The target is CsgH, a curli-like amyloid fiber formation chaperone from Noviherbaspirillum.

Target sequence: MTMTPDADLQVWLDTHANQGQMRIIPYVKSMKDVLLEFRMQVVQQGRGGSSRVSQQGQVHVPAAQAMPLAQVKVGMTDRESCSVELSLRKDGVDAGVYRFDCQEPGRTH

Starting nanobody, numbered sequentially along the chain: EVQLVESGGGLVQPGGSLRLSCTTSTSIFSLSSMGWYRQAPGKQRELVASITSRGTITYADSMKGRFTISRDNARNTVFLEMNNLTTEDTAVYYCNALLWLGPNQSVDYWGQGTQVTVSS

Backbone model:
């Protein structure tokens, strides 16, 4: 219980809309210097079907410094839903799965 | 906006055949791996067949010998020819396009699906 990922990591989503496109950037802040591996999926549903953008990588995160993990651009036209799933590993060990609603710009959960 | 439009589904008797079509915009077709997936009620979506932009084909084991995938690059269309259909083939069939944007970035596009019902 005291060793949960919540104790060491803050995770949030920054989104910006411009001309029918949305830029989506997950951020992390860690209490300690860590190597994070991430997998990010952006899923959108609409009347004509759906899309899933997948991106993965790793980032060195200095202690107490907010770091962007990725940047994904998606179209916003005619979508009915938008969600982000972010899976993290910290120094090779699972560090949680984080889910966000991205339908509205600027929202973080 | 990328859109995949499926057609060709319907009701057929066991032992019958259907040909599904999926058309998409020129901008992604030639660069994409195209595929067909299906989902029966209460089950997970499963691969039926895929074909890469270079023409490499993969079939799910259960469809071998009965289904044929092909692509027509001039019409930006992928086909699924289904033969010897049984009630077990009843499902919604979805077209998929997979596009690599970089070594660590990809996007999947999915159509709305077309219903195939095999029933006497």
């Amino acid at each position: 219980m005291t060793m949960t990922p919540d104790a060491d990591l803050q995770v949030w989503l920054d989104t910006h809309a411009n001309q029918g496109q949305m830029r989506i950037i997950p951020y992390v802040k860690s209490m300690k210097d860590v190597l994070l591996e991430f997998r990010m999926q952006v899923v959108q549903q609409g009347r004509g079907g759906s899309s899933r953008v997948s991106q993965q990588g790793q980032v060195h995160v200095p202690a107490a410094q907010a770091m962007p993990l990725a940047q994904v651009k998606v179209g916003m036209t005619d979508r009915e839903s938008c969600s982000v799933e972010l899976s993290l590993r910290k120094d090779g060990v699972d560090a949680g799965v984080y889910r966000f609603d991205c339908q509205e710009p600027g929202r973080t959960h | 906006e990328v859109q995949l439009v499926e057609s060709g589904g319907g009701l057929v008797q066991p032992g019958g055949s259907l040909r599904l079509s999926c058309t998409t915009s020129t901008s992604i077709f030639s660069l994409s791996s195209m595929g067909w997936y299906r989902q029966a009620p209460g089950k997970q979506r499963e691969l039926v067949a895929s074909i890469t932009s270079r023409g490499t084909i993969t079939y799910a084991d259960s469809m071998k010998g009965r289904f044929t995938i092909s692509r027509d690059n001039a019409r930006n269309t992928v086909f699924l020819e289904m033969n010897n259909l049984t009630t077990e083939d009843t499902a919604v069939y979805y077209c998929n396009a997979l596009l690599w944007l970089g070594p660590n970035q990809s996007v999947d596009y999915w159509g709305q699906g077309t219903q195939v019902t095999v029933s006497s």

All structures and binding outcomes here are computed predictions, not laboratory measurements.

## Candidate 1: position 106

With Ser106 to Ala in the binder's CDR3, predicted binding deteriorates relative to the starting design, our working design for now. Either residue makes a backbone hydrogen bond with target Ser54, but binder Asp108 stops packing against target Arg52. Removing the hydroxyl may subtly alter how this stretch lies along the target strand.

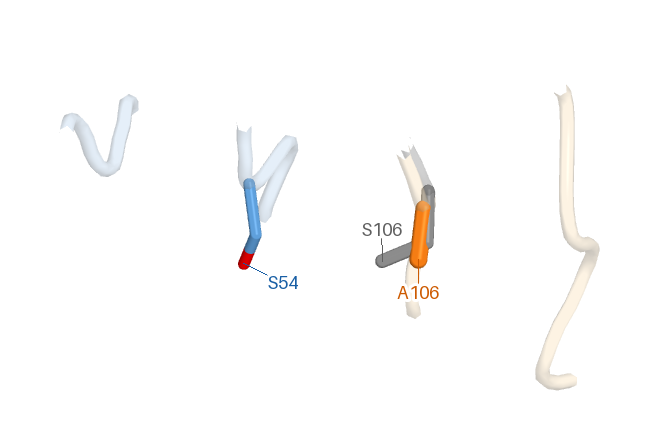
Ser106 to Ala beside target Ser54, with the old side chain gray, the new one orange and target residues blue. These views use one predicted model apiece and draw its polar contacts as dashes; some don't hold up in repeat predictions, and the text doesn't count them.

## Candidate 2: position 106

If the binder takes Ser106 to Asp, the complex is predicted to form about as readily. The bond to target Ser54 needs only main-chain atoms and survives, while the carboxylate finds no partner. Ser106 stays.

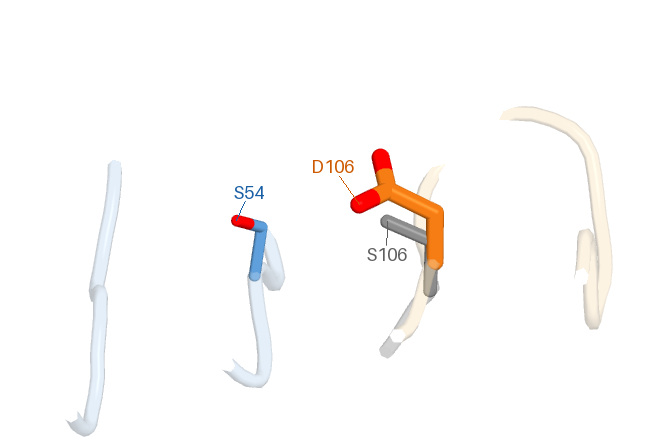
Ser106 to Asp beside target Ser54.

## Candidate 3: position 105

When Gln105 to Asp is introduced into CDR3, predicted binding is greatly weakened. Gln105 only grazes target Val53, Ser54, Gln55 and Val72, yet the variant cannot be placed reliably. A shorter, charged side chain may be costly near those valines, where it could lose water without gaining a partner.

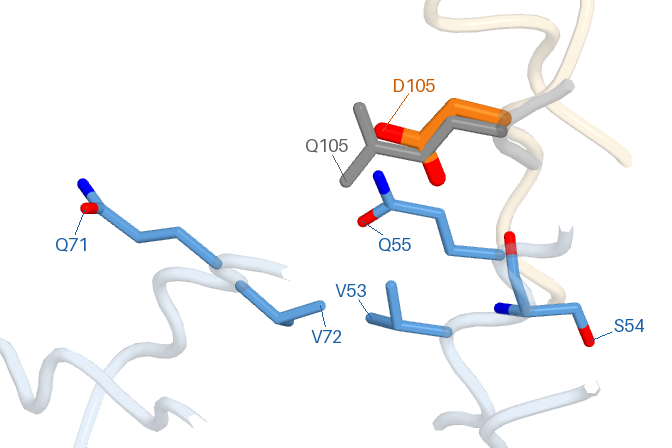
Gln105 to Asp, overlaid on the earlier pose, near target Val53, Ser54, Gln55 and Val72.

## Candidate 4: positions 104, 106 and 109

For Asn104 to Ser, Ser106 to Ala and Tyr109 to Leu, all in CDR3, predicted binding deteriorates sharply. In the working design, Asn104 packs against target Gln56 and bonds to it backbone to backbone, while Tyr109 rests on target Ser51. The variant has no dependable pose. Ala106 is unfavorable alone, but the other replacements' share is unknown.

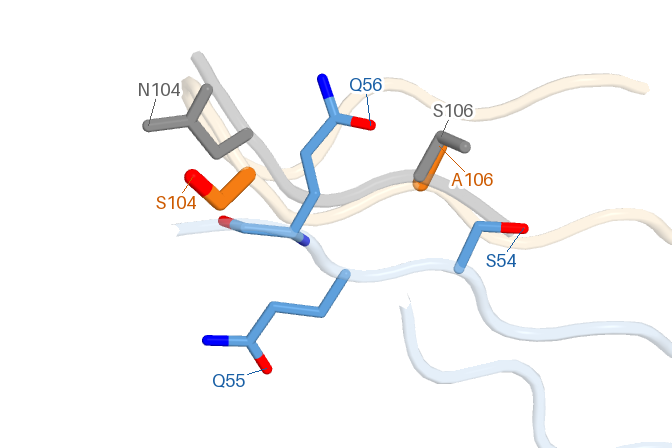
Asn104 to Ser and Ser106 to Ala, overlaid on the earlier pose, near target Ser54, Gln55 and Gln56.

## Candidate 5: position 106

If the binder takes Ser106 to Gln, the complex is expected to form less readily. The pose becomes too uncertain to say whether the backbone bond to target Ser54 survives. Being polar is apparently not enough to stand in for serine.

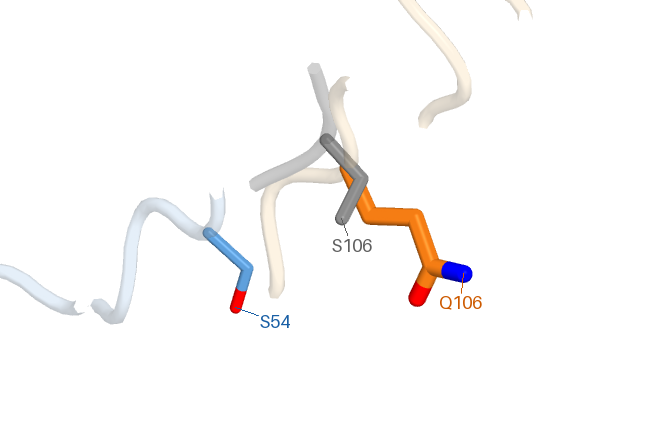
Ser106 to Gln beside target Ser54.

## Candidate 6: position 107

When Val107 to Ile is introduced into CDR3, modelled binding is severely weakened. Val107 makes a hydrophobic contact with target Val53, and the isoleucine variant has no trustworthy placement. Both residues are beta-branched and suit strands, so the likely problem is too little room for the extra carbon.

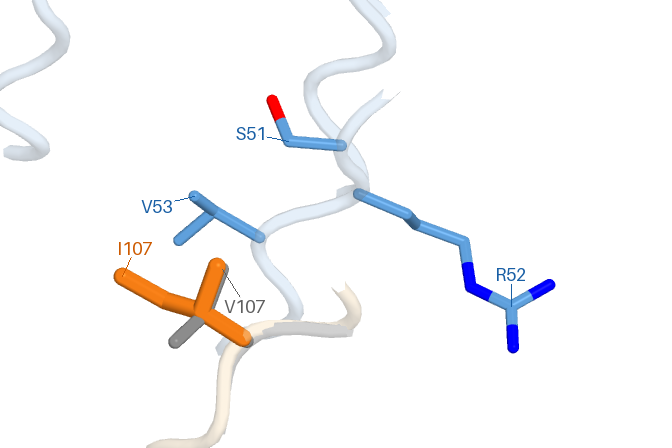
Val107 to Ile, overlaid on the earlier pose, near target Ser51, Arg52 and Val53.

## Candidate 7: positions 107 to 109

With Val107 to Phe, Asp108 to Ala and Tyr109 to Pro, predicted binding falls far below the working design's. No reliable pose emerges, and any of these CDR3 replacements could be responsible. Phenylalanine adds bulk at target Val53, alanine cannot keep Asp108's salt bridge with target Arg52, and proline tends to disrupt strands like the one lying against target Ser51.

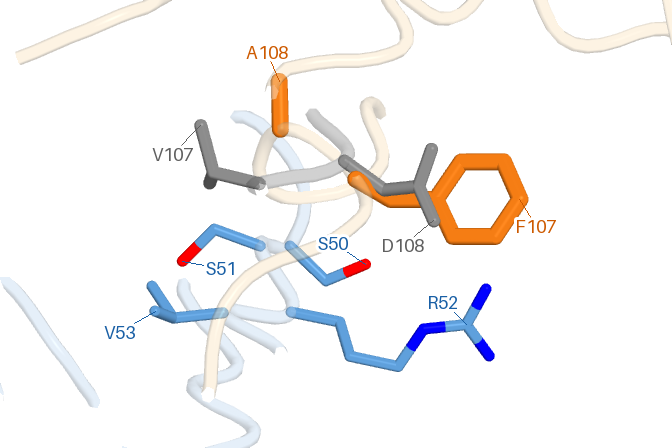
Asp108 to Ala and Val107 to Phe, overlaid on the earlier pose, along target Ser50 to Val53.

## Candidate 8: position 99

If the binder takes Leu99 to Lys in CDR3, the complex is predicted to form more readily. Neither residue touches the target consistently. Elsewhere, binder Gln105 gains a hydrogen bond to target Gln55, while framework Gln112 stops packing against target Gly48. The benefit is probably indirect, perhaps through the loop's shape. This becomes the working design.

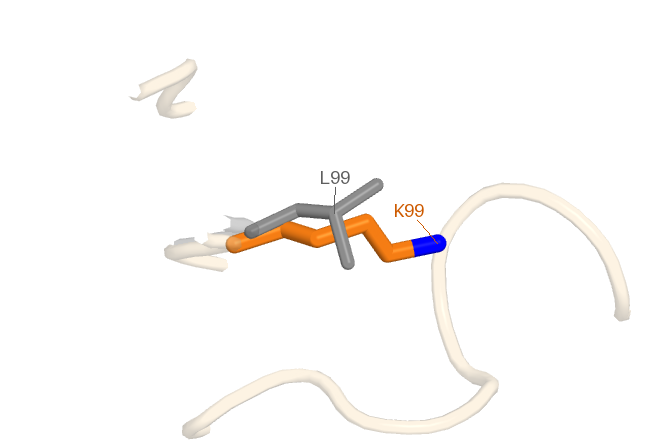
Leu99 to Lys, with no target residue close enough to draw.

## Candidate 9: positions 29, 31 and 34

When Phe29 to Ser, Leu31 to Phe and Met34 to Ala are introduced, predicted binding is essentially unchanged. These CDR1 positions have no lasting target contact before or after, which fits the neutral result. The replacements are not kept.

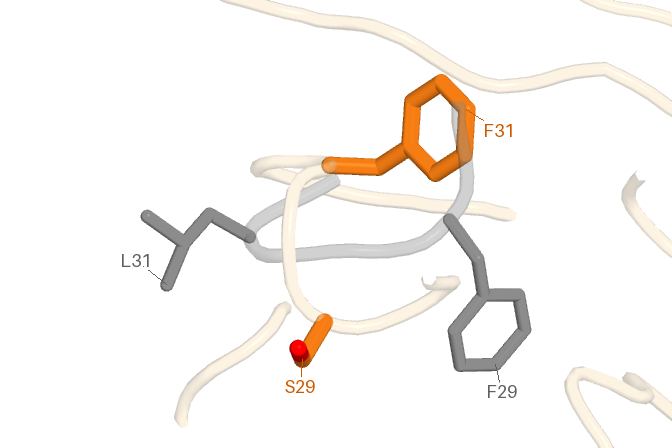
Phe29 to Ser and Leu31 to Phe, with the old binder overlaid on the new pose and no target residue close enough to draw.

## Candidate 10: position 106

For Ser106 to Asp, now alongside Lys99, predicted binding deteriorates relative to the working design. The backbone bond to target Ser54 remains, but the binder shifts on the target. This replacement is neutral in the starting design, so its effect seems to depend on the rest of the loop.

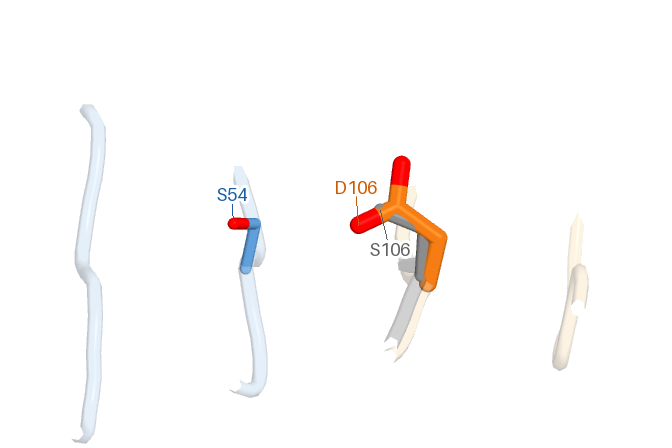
Ser106 to Asp beside target Ser54.

## Candidate 11: position 109

If the binder takes Tyr109 to His, the complex is expected to form about as readily. The smaller ring still lies against target Ser51, suggesting that tyrosine itself is not required. Binder Gln105 loses its hydrogen bond to target Gln55 at no evident net cost. Tyr109 stays.

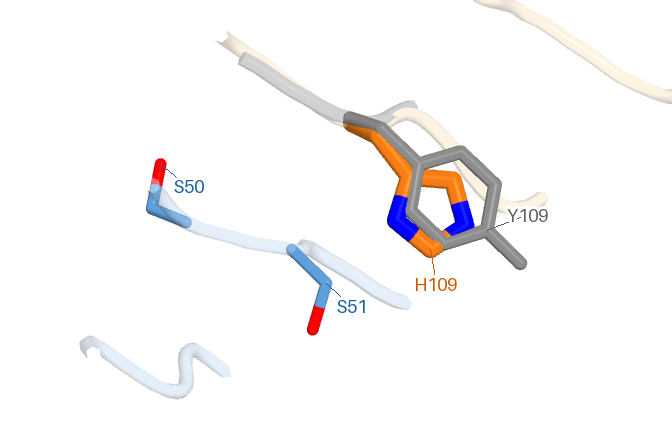
Tyr109 to His near target Ser50 and Ser51.

## Candidate 12: position 108

When Asp108 to Gly is introduced, predicted binding is greatly weakened. Glycine keeps the backbone bond with target Arg52 but has no side chain for the packing or salt bridge. The pose moves, and binder Gln105 loses its bond to target Gln55. Both the missing charge and glycine's flexibility probably contribute.

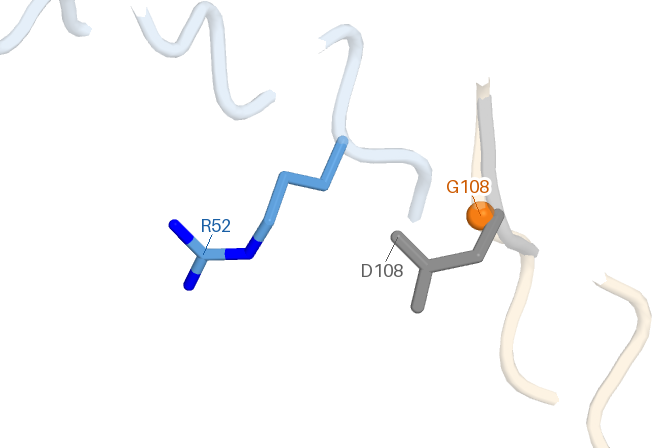
Asp108 to Gly beside target Arg52.

## Candidate 13: positions 106, 107 and 109

With Ser106 to Leu, Val107 to Ile and Tyr109 to Asn, modelled binding deteriorates steeply. The original residues meet target Ser54, Val53 and Ser51 respectively, whereas the variant's placement is unresolved. Ile107 alone causes a large loss in the starting design and may be sufficient here, though the others could add to it.

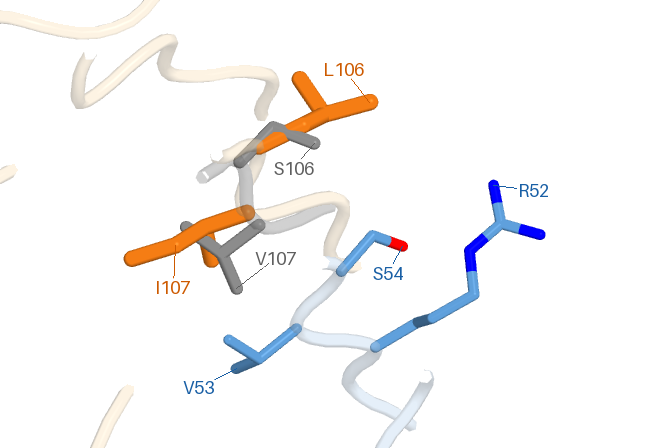
Ser106 to Leu and Val107 to Ile near target Arg52, Val53 and Ser54.

## Candidate 14: positions 104 to 106

If the binder takes Asn104 to Tyr, Gln105 to Asp and Ser106 to Leu, the complex is predicted to form far less readily. In the working design this stretch runs along target Gln56 to Ser54, with Gln105 packing against target Val53 and Gln55 and hydrogen bonding to the latter. No convincing pose remains. Asp105 is a suspect, given its earlier result alone.

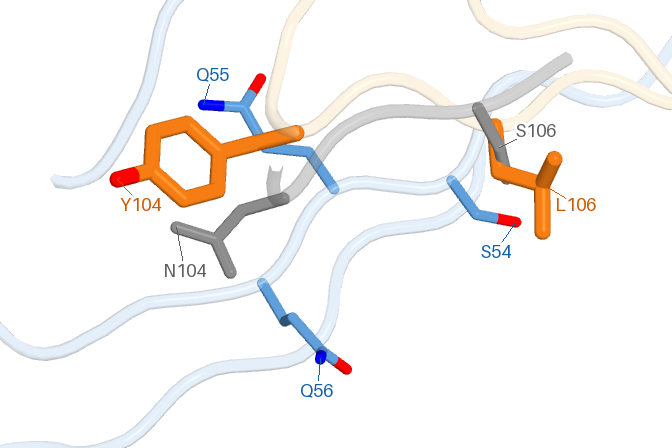
Asn104 to Tyr and Ser106 to Leu, overlaid on the earlier pose, near target Ser54, Gln55 and Gln56.

## Candidate 15: position 56

When Thr56 to Arg is introduced into the binder's CDR2, predicted binding improves. Neither side chain holds a contact with the target, so the contacts do not explain the gain. Arg56 joins Lys99 in the working design.

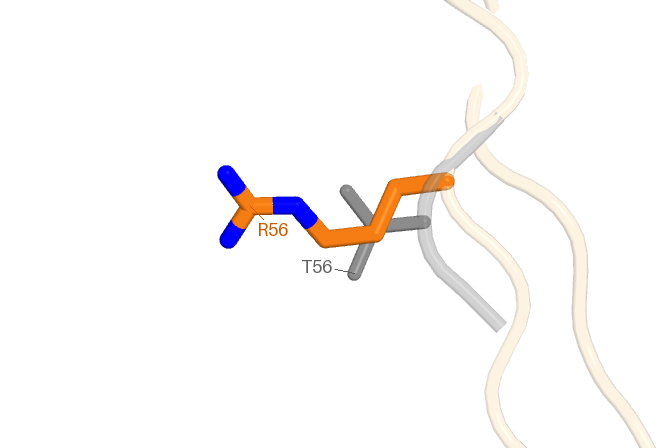
Thr56 to Arg, with no target residue close enough to draw.

## Candidate 16: position 106

For Ser106 to Tyr, predicted binding deteriorates relative to the working design. Tyrosine keeps the backbone bond to target Ser54 and adds packing against it, so more contact is not automatically better. Since smaller alanine also does worse, size alone cannot explain the preference for serine.

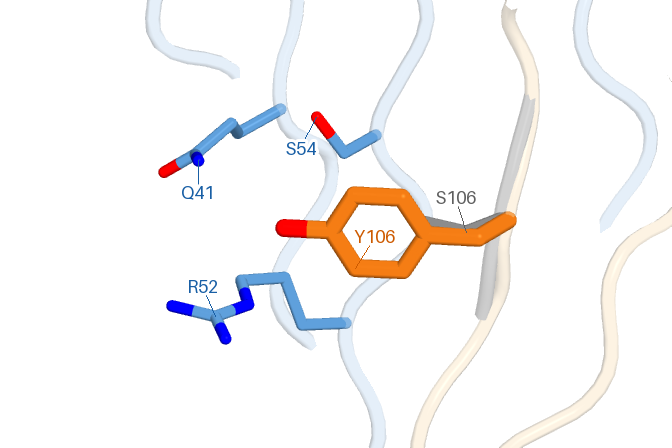
Ser106 to Tyr near target Gln41, Arg52 and Ser54.

## Candidate 17: positions 106, 108 and 109

If the binder takes Ser106 to Glu, Asp108 to Glu and Tyr109 to Phe, the complex is expected to form less readily. By this stage Asp108 packs against target Arg52 without a salt bridge. Both glutamates form salt bridges with that arginine, the backbone bonds hold, and Phe109 still covers target Ser51. However, the packing at 108 and binder Gln105's bond to target Gln55 are lost. The acids may compete for one partner, but no replacement is isolated here.

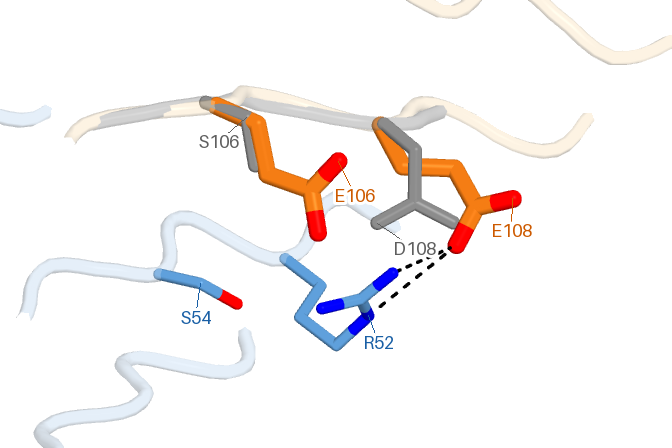
Asp108 to Glu and Ser106 to Glu near target Arg52 and Ser54.

## Candidate 18: positions 29, 34 and 108

When Phe29 to Ser, Met34 to Ala and Asp108 to Glu are introduced, predicted binding improves. The CDR1 positions still make no persistent target contact. Glu108 keeps the backbone bond to target Arg52 and trades packing for a salt bridge, while framework Leu4 loses a backbone bond to target Gly48. Glutamate's longer reach is a plausible cause, though its effect cannot be separated from the CDR1 replacements. All three are kept.

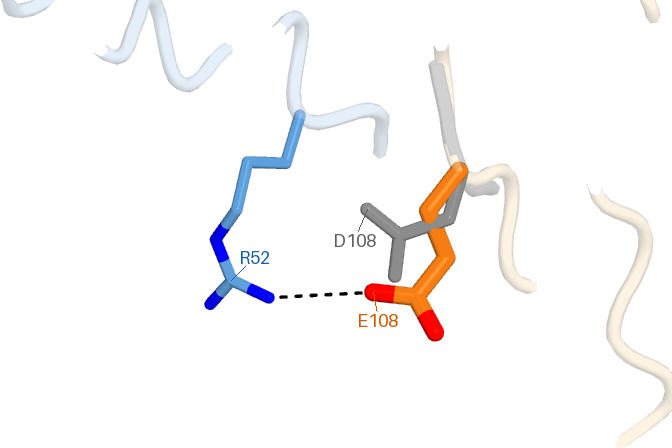
Asp108 to Glu beside target Arg52.

## What the predictions favor

Candidate 18 is the best overall, carrying Phe29 to Ser, Met34 to Ala, Thr56 to Arg, Leu99 to Lys and Asp108 to Glu. Its predicted binding is far better than the start's, with moderate confidence in the modelled interface.

Final sequence: EVQLVESGGGLVQPGGSLRLSCTTSTSISSLSSAGWYRQAPGKQRELVASITSRGRITYADSMKGRFTISRDNARNTVFLEMNNLTTEDTAVYYCNALKWLGPNQSVEYWGQGTQVTVSS

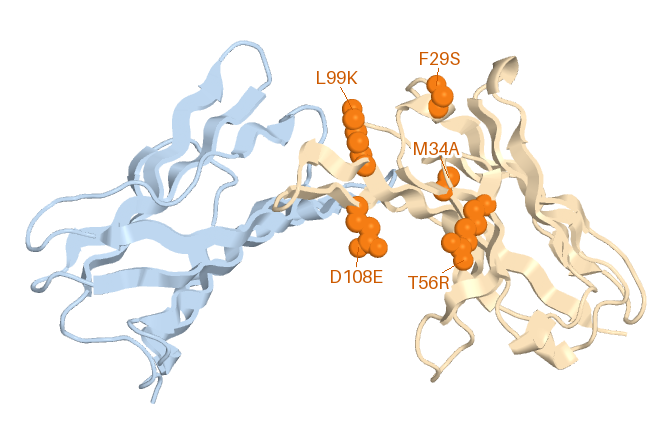
The final complex, with the target pale blue, the binder pale orange and side chains that differ from the start as orange spheres.

The predictions favor a binder that pairs with the target's strand from Ser50 to Gln56. Binder Asn104, Ser106, Glu108 and framework Trp110 make backbone bonds to target Gln56, Ser54, Arg52 and Ser50 respectively. On the periphery, binder Glu1 bonds to the backbone of target Gly75, and binder Gln112 rests against target Gly48.

The favored side chains on the binder are glutamine at 105 for target Gln55, serine at 106, a compact valine at 107 against target Val53, and an acid at 108 facing target Arg52. Tyrosine or histidine serves at 109 over target Ser51. Lys99 and Arg56 help without steady contacts of their own.

The predictions argue against aspartate at 105, replacing Ser106, enlarging Val107 and putting glycine at 108. Every candidate that changes three residues of this CDR3 stretch at once fares worse, so it is best altered sparingly.